# A nanobody against a Solanum RNase H family protein

The target was an RNase H family protein from Solanum, possibly a single domain of it, and the binder was a nanobody.

Target sequence: MEVMKNFTESQDKRIGSSIEKMGDRDRSDVRGQVYSILESPVFELYTTEQRIKAAMILCKDDKKMELFLRMGEHDRQTMMWMAVHDKL

Starting nanobody: EVQLVESGGGLVQTGDSLRLSCAASGSGVLDDVAAWFRQAPGKQRELVARVEGADRIDYADFAKVRFTISRDTAKQTVYLQMSSLRPEDTAVYYCAVLFNSWAYWGQGTQVTVSS

Predicted complex (target, then binder):
Amino acid sequence: MEVMKNFTESQDKRIGSSIEKMGDRDRSDVRGQVYSILESPVFELYTTEQRIKAAMILCKDDKKMELFLRMGEHDRQTMMWMAVHDKL
Amino acid sequence: EVQLVESGGGLVQTGDSLRLSCAASGSGVLDDVAAWFRQAPGKQRELVARVEGADRIDYADFAKVRFTISRDTAKQTVYLQMSSLRPEDTAVYYCAVLFNSWAYWGQGTQVTVSS
Repeated sequence: MEVMKNFTESQDKRIGSSIEKMGDRDRSDVRGQVYSILESPVFELYTTEQRIKAAMILCKDDKKMELFLRMGEHDRQTMMWMAVHDKL
Repeated sequence: EVQLVESGGGLVQTGDSLRLSCAASGSGVLDDVAAWFRQAPGKQRELVARVEGADRIDYADFAKVRFTISRDTAKQTVYLQMSSLRPEDTAVYYCAVLFNSWAYWGQGTQVTVSS
């Protein structure tokens, strides 16, 4: 059990400090999470074109993806609005 | 605080027309996106019609011919004109807006279309 705990702690530090160094598979998984959130009911008032536009803007930049995934719903709504209106 | 109040629902017959209204509190509330959604028993809420900005209007396929969305910014009201109603149009109809990046929803008005 000590080995598992040390491995988990090492994984947590690596994830938290190395977002800029994501591999292709990990980035693909994160992009899927972003798009899944953009399909949630809170964004029903946006068109499919607007969701795709926001997805492209967010998924192009690993730091924007990380922020979007970690922020609360209020901030996500604001960030979506900014993406759609070319303010990111 | 943004408030939306729907009215105009009721019980009608197949083939009838009905006009729904949604009154918005406050200036500018309808300027970005205003929309009508509906939810039938046991189904997911679905878009009926959307207007964005001055003249971008989108309709669901089932609504394209029979329904018309319009907006009167002077009265702060959005309308849904429904024609040739069918029993499958029976649902609670909700208006919704995007205002200052946030979505606001009305409480809904029931439309029931009998055979």

The site combined a target loop, bearing V42, E44, L45, Y46 and T47, with helical surfaces bearing Q50, H74, Q77, T78, W81 and H85. Numbering is sequential along each chain, with no antibody scheme applied. Nothing was measured: all structures and outcomes here were computed predictions. Each candidate was made from, and compared with, the best nanobody so far, called the parent.

## The three CDRs around the target loop

The first candidate carried V33R in CDR1, where valine had only grazed the target's L45. When this mutation was introduced, predicted binding declined. The arginine lay against target L45 and T47 and hydrogen-bonded to the backbone of L45 and Y46, but the pose shifted. Although CDR3 gained contacts, binder R45 lost its salt bridge to target E44, and binder D32 and R50 lost their hydrogen bonds to target W81 and the L45 backbone, respectively. Accommodating the long side chain probably cost more than it returned.

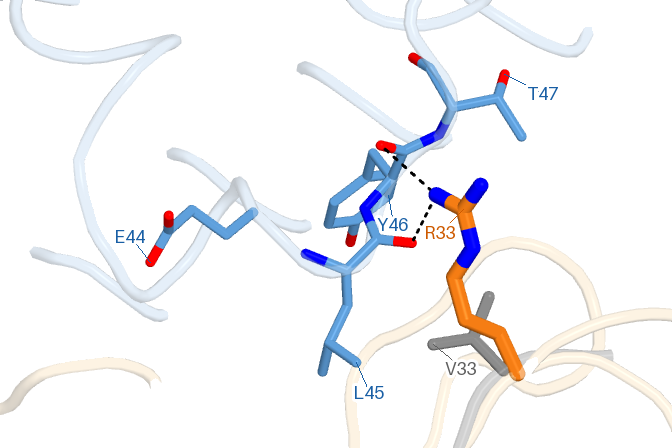
V33R near target E44, L45, Y46 and T47, with the old binder laid onto the new pose; the old side chain is gray, the new one orange and target residues blue. Dashes in these pictures mark polar contacts in a single prediction; the text follows the consensus of the predictions, so the two can differ.

R50N changed a CDR2 arginine that hydrogen-bonded to the target's L45 backbone and rested on T47. In this model, the mutation appeared to leave the binder far worse at binding. No reliable pose emerged. Asparagine can donate hydrogen bonds, but it is neutral and was probably too short to reach the loop.

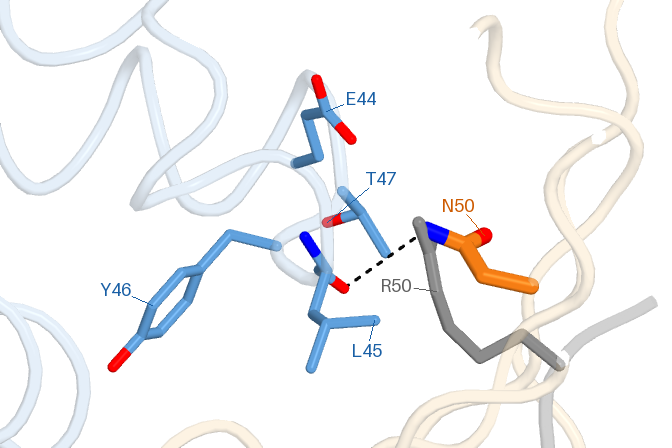
R50N with target E44, L45, Y46 and T47.

D58P replaced a CDR2 aspartate that just brushed the target's T47. Predicted binding after this mutation deteriorated. The proline made no lasting target contact, and binder D32 lost its bond to target W81. Proline's backbone constraint may have been responsible, though the local contacts did not explain the result.

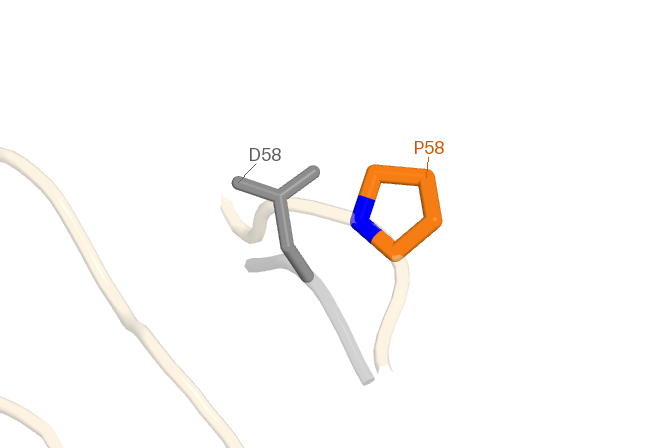
D58P, with the old binder laid onto the new pose and no target residue close enough to draw.

L98F altered a CDR3 leucine nestled against the target's L45 and Y46. With phenylalanine in the parent, modelled binding weakened. The ring touched the same residues, while the bond from binder D32 to target W81 disappeared. The extra bulk seemed to disturb the fit without finding new partners.

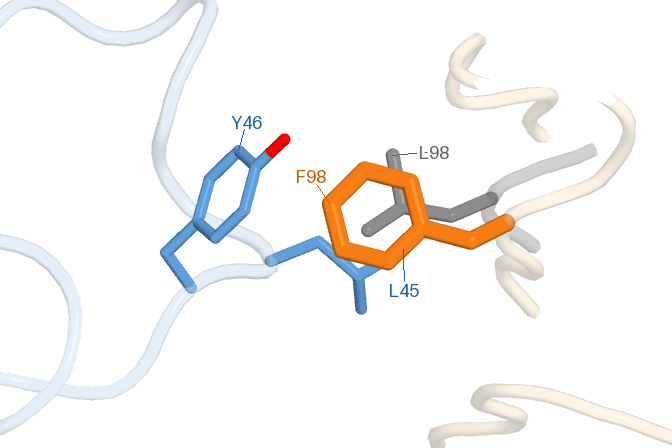
L98F against target L45 and Y46.

## The CDR2 edge and the neighbours of target L45

R56S shortened a CDR2 arginine that had only marginal contact with the target's Q50. In the model, it left the binder better at binding, and this candidate became the parent. The serine had no persistent partner, but in CDR3, W102 gained hydrogen bonds to target T78 and the H74 backbone, and the A103 backbone bonded to target Q77. Removing a long, charged side chain may have let the nanobody settle differently, so the benefit appeared indirect.

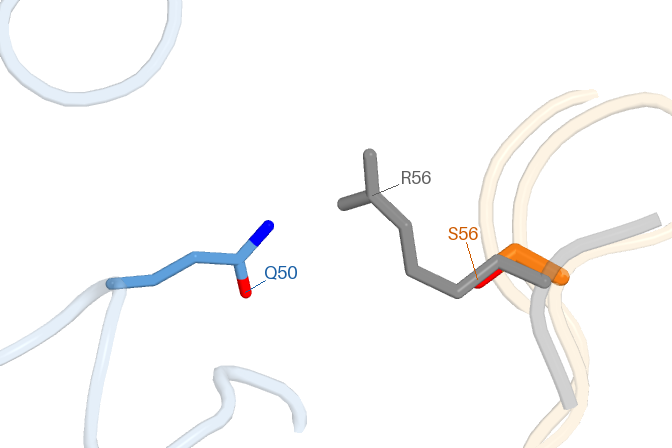
R56S near target Q50.

V33I added a methylene to the valine, which now leaned on the target's L45. Predicted binding deteriorated. Isoleucine kept that contact, but binder L98 lost its own with L45, and the bonds from binder D32 to target W81 and from binder W102 to the target's H74 backbone vanished. Together with V33R, this suggested little room for anything larger than valine.

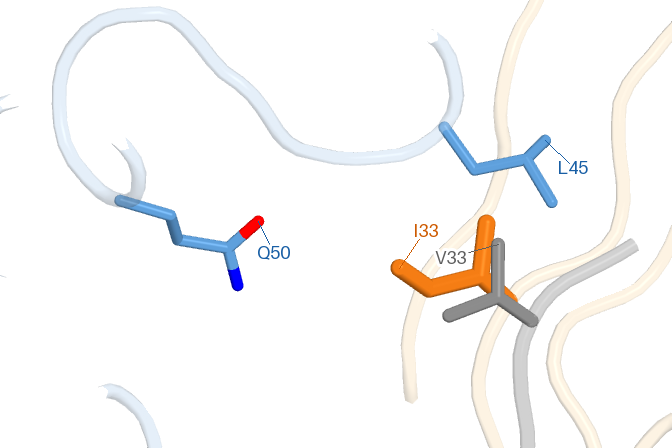
V33I with target L45 and Q50.

A96I enlarged a CDR3 alanine that also touched the target's L45. When it entered the parent, predicted binding fell sharply, and the model could not place the nanobody with confidence. The branched side chain probably intruded on space that L45 needed.

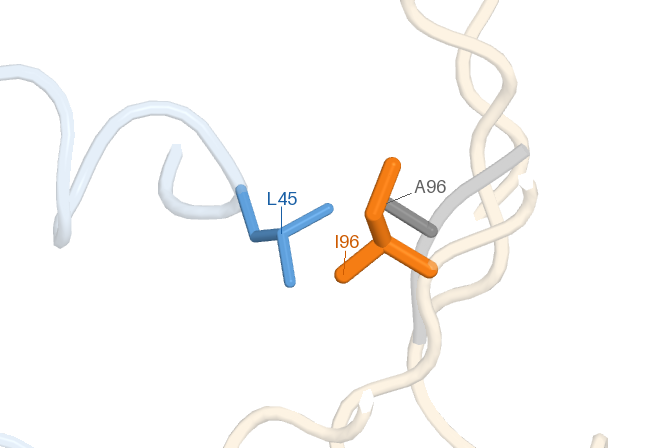
A96I beside target L45.

## CDR3 between helix and loop

A103S added a hydroxyl to a residue whose backbone hydrogen-bonded to the target's Q77. In this model, the binder appeared better at binding, and the mutation was kept. Serine preserved the backbone bond and added a side-chain bond to Q77, while binder S101 came against target T78. A small polar group plausibly suited the neighbouring glutamine amide.

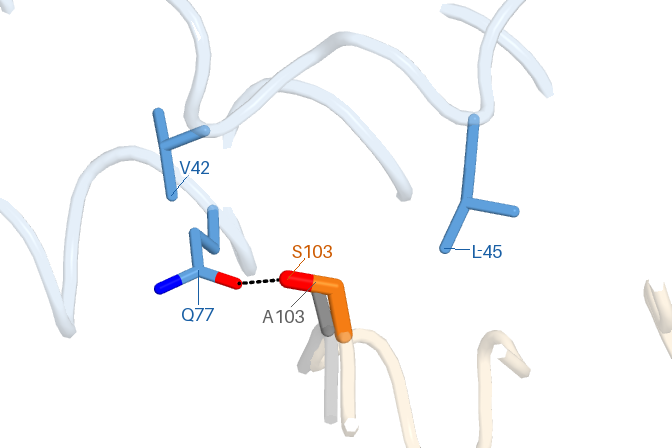
A103S with target V42, L45 and Q77.

The next candidate combined L98I and W102Q. The leucine had contacted the target's L45 and Y46; the tryptophan had lain against target H74 and Q77 and hydrogen-bonded to T78 and to both the side chain and backbone of H74. Predicted binding improved, and both mutations passed into the parent.

I98 kept the leucine's partners. Q102 still lay along H74 and Q77 and bonded to T78 and the H74 backbone, exchanging the H74 side-chain bond for one to Q77. Binder W105 gained contact with target L45, while binder S103 lost its side-chain bond to Q77. An amide that both donates and accepts hydrogen bonds may have suited this polar patch, but neither mutation could be credited alone.

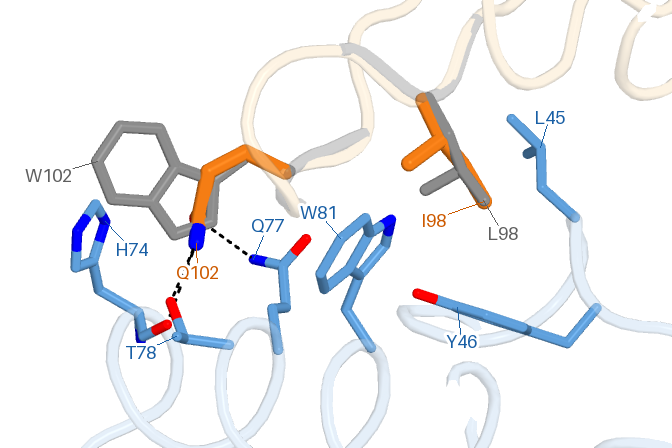
W102Q and L98I with target L45, Y46, H74, Q77, T78 and W81.

Q102N shortened the glutamine that linked the target's H74, Q77 and T78. When it was introduced, computed binding declined. Asparagine bonded to H74 and touched Q77, but lost the bonds to Q77, T78 and the H74 backbone. Since the amide was retained, reach was the likely problem; both tryptophan and glutamine had spanned the patch.

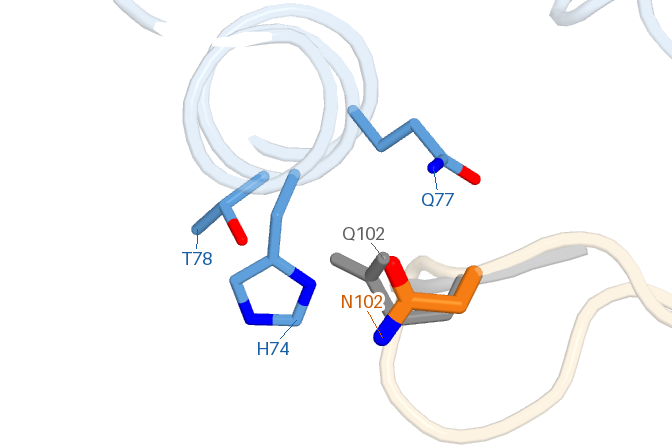
Q102N with target H74, Q77 and T78.

I98P replaced the isoleucine covering the target's L45 and Y46. In this model, it left the binder much worse at binding. No dependable pose was found. Proline offers less nonpolar reach and lacks a backbone NH, so it may have both uncovered the target loop and distorted CDR3.

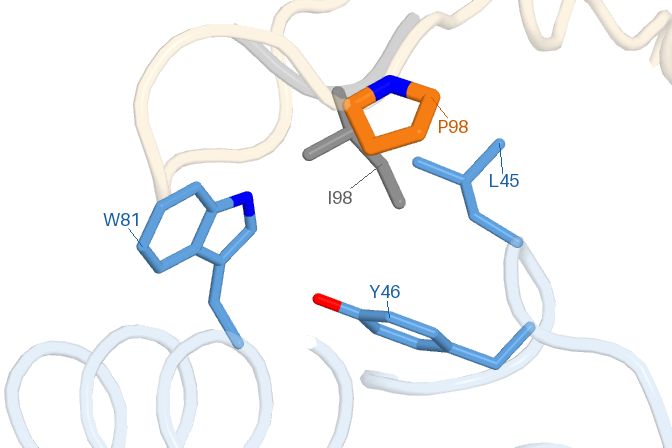
I98P with target L45, Y46 and W81.

## The rims near target T47 and Q77

D58G removed the side chain that skimmed the target's T47. Predicted binding remained comparable, and the parent was retained. Glycine made no consistent contact. The aspartate thus seemed dispensable, and the earlier decline with D58P more likely reflected proline's constraint.

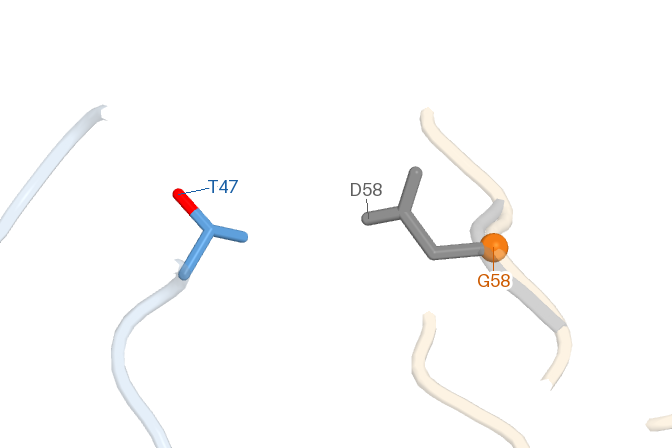
D58G near target T47.

S103A restored alanine where serine now bonded to the target's Q77 only through its backbone. With this reversal, predicted binding held steady, and the parent kept serine. Alanine made the same backbone bond. The hydroxyl had apparently mattered while it engaged Q77, and became optional once that bond was gone.

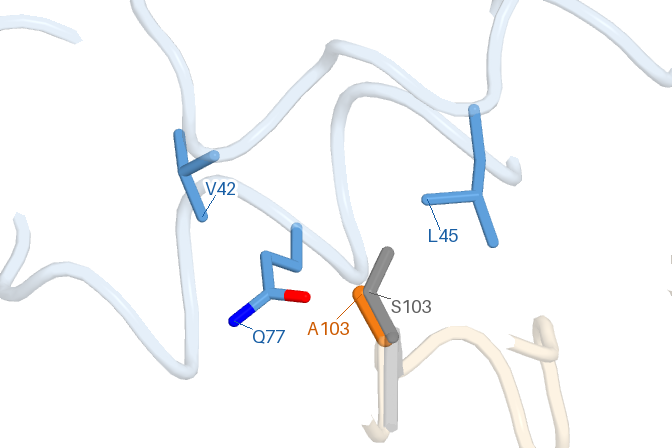
S103A with target V42, L45 and Q77.

## Contacts with target L45 and Q50

R50K and A96P were introduced together. The binder's arginine had bonded to the target's L45 backbone and Q50 and rested on T47, while the alanine had touched L45. In the model, the pair left the binder far worse at binding. Lysine kept only the backbone bond, proline still touched L45, and binder S103 regained its side-chain bond to target Q77. Lysine may have lacked the hydrogen-bonding breadth of arginine's guanidinium, or proline may have strained the base of CDR3; their effects could not be separated.

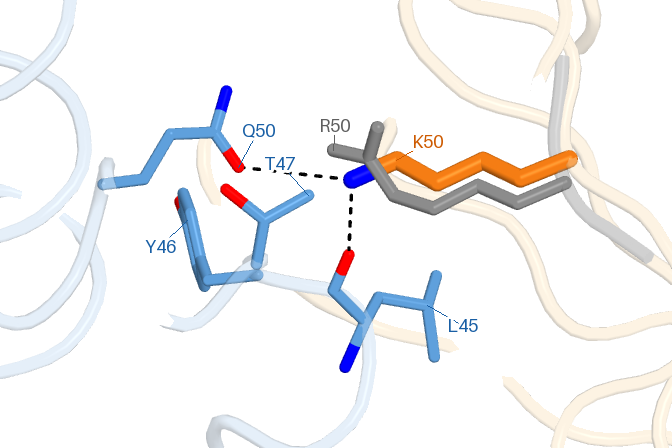
R50K with target L45, Y46, T47 and Q50.

E52L replaced a CDR2 glutamate that hydrogen-bonded to the target's Q50. Predicted binding deteriorated severely. Leucine settled against target T47 instead. Binder R50 also lost target Q50 and gained a bond to the target's E44 backbone, and binder W105 lost contact with E44. Nonpolar contact apparently could not replace the polar network around Q50.

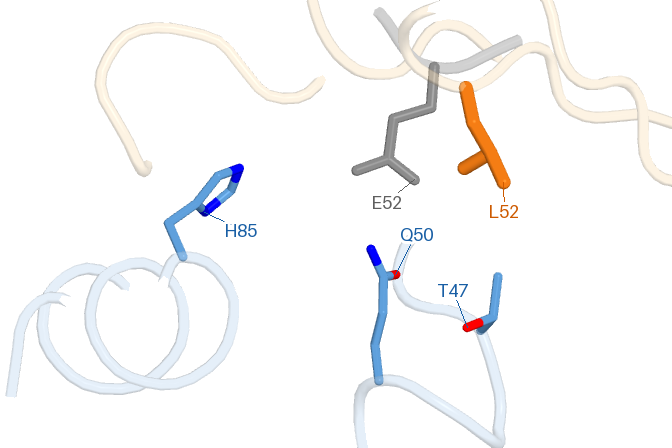
E52L with target T47, Q50 and H85.

## CDR3 beside target T78 and W81

S101A removed a hydroxyl from a serine that bonded to the target's T78 and fitted against T78 and W81. When it was introduced, modelled binding held steady, and the parent stayed unchanged. Alanine lost the hydrogen bond but still touched both residues, suggesting that close fit mattered more than the hydroxyl.

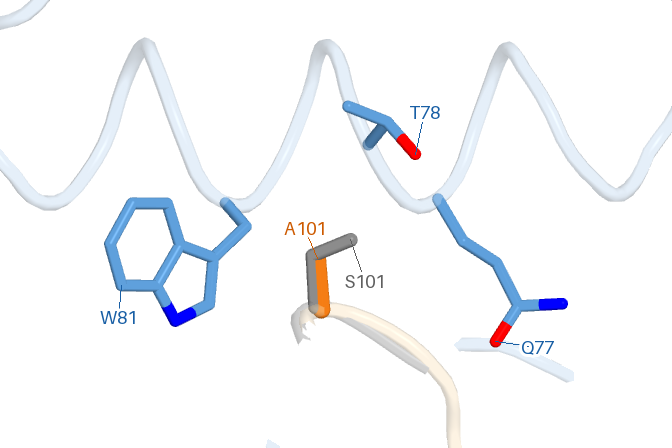
S101A with target Q77, T78 and W81.

S101P changed the same serine between the target's T78 and W81. In this model, the binder appeared far worse at binding. Proline touched only T78, and binder N100 came against W81 instead. Because alanine had been tolerated, the likely cause was a reshaped CDR3 backbone rather than the missing hydroxyl.

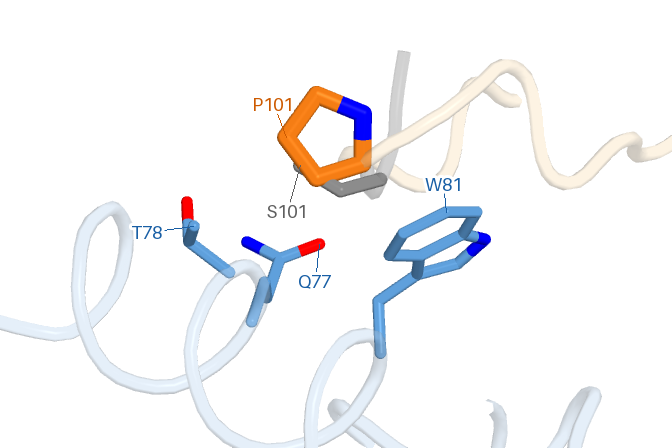
S101P with target Q77, T78 and W81.

## The assembled interface

The best design carried R56S, L98I, W102Q and A103S. It was predicted to bind far better than the starting nanobody, with a confidently modelled interface.

Final nanobody: EVQLVESGGGLVQTGDSLRLSCAASGSGVLDDVAAWFRQAPGKQRELVARVEGADSIDYADFAKVRFTISRDTAKQTVYLQMSSLRPEDTAVYYCAVIFNSQSYWGQGTQVTVSS

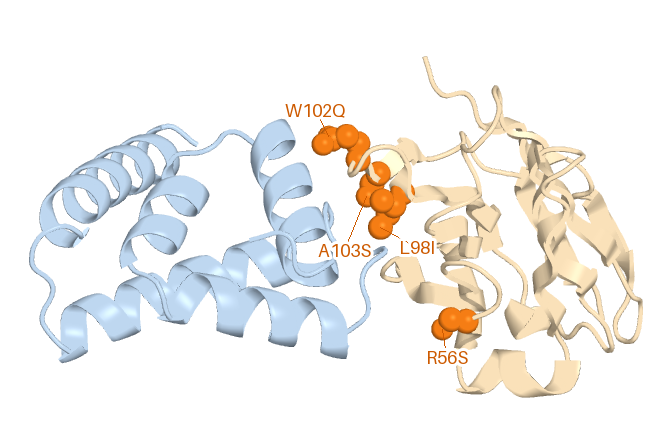
The whole final complex, with the target pale blue, the binder pale orange and side chains that differ from the start as orange spheres.

The predictions favored a close nonpolar fit around the target's L45, supplied by binder V33, F37, A96, I98 and W105, with I98 also covering target Y46. Binder positions 33 and 96 did best kept small, and 98 with leucine or isoleucine. Polar contacts framed this core: binder R45 paired with target E44, binder D32 with target W81, and binder R50 and E52 with target Q50, with R50 also holding the L45 backbone. The model preferred keeping arginine at 50 and glutamate at 52.

Against the target's H74, Q77 and T78, the predictions favored a hydrogen-bonding side chain with glutamine's reach at binder position 102, flanked by serine or alanine at 101 and 103. Serine was preferred to arginine at the peripheral position 56. They disfavored added bulk around target L45, shortening at binder positions 50 and 102, leucine at 52, and proline at 58, 98 or 101.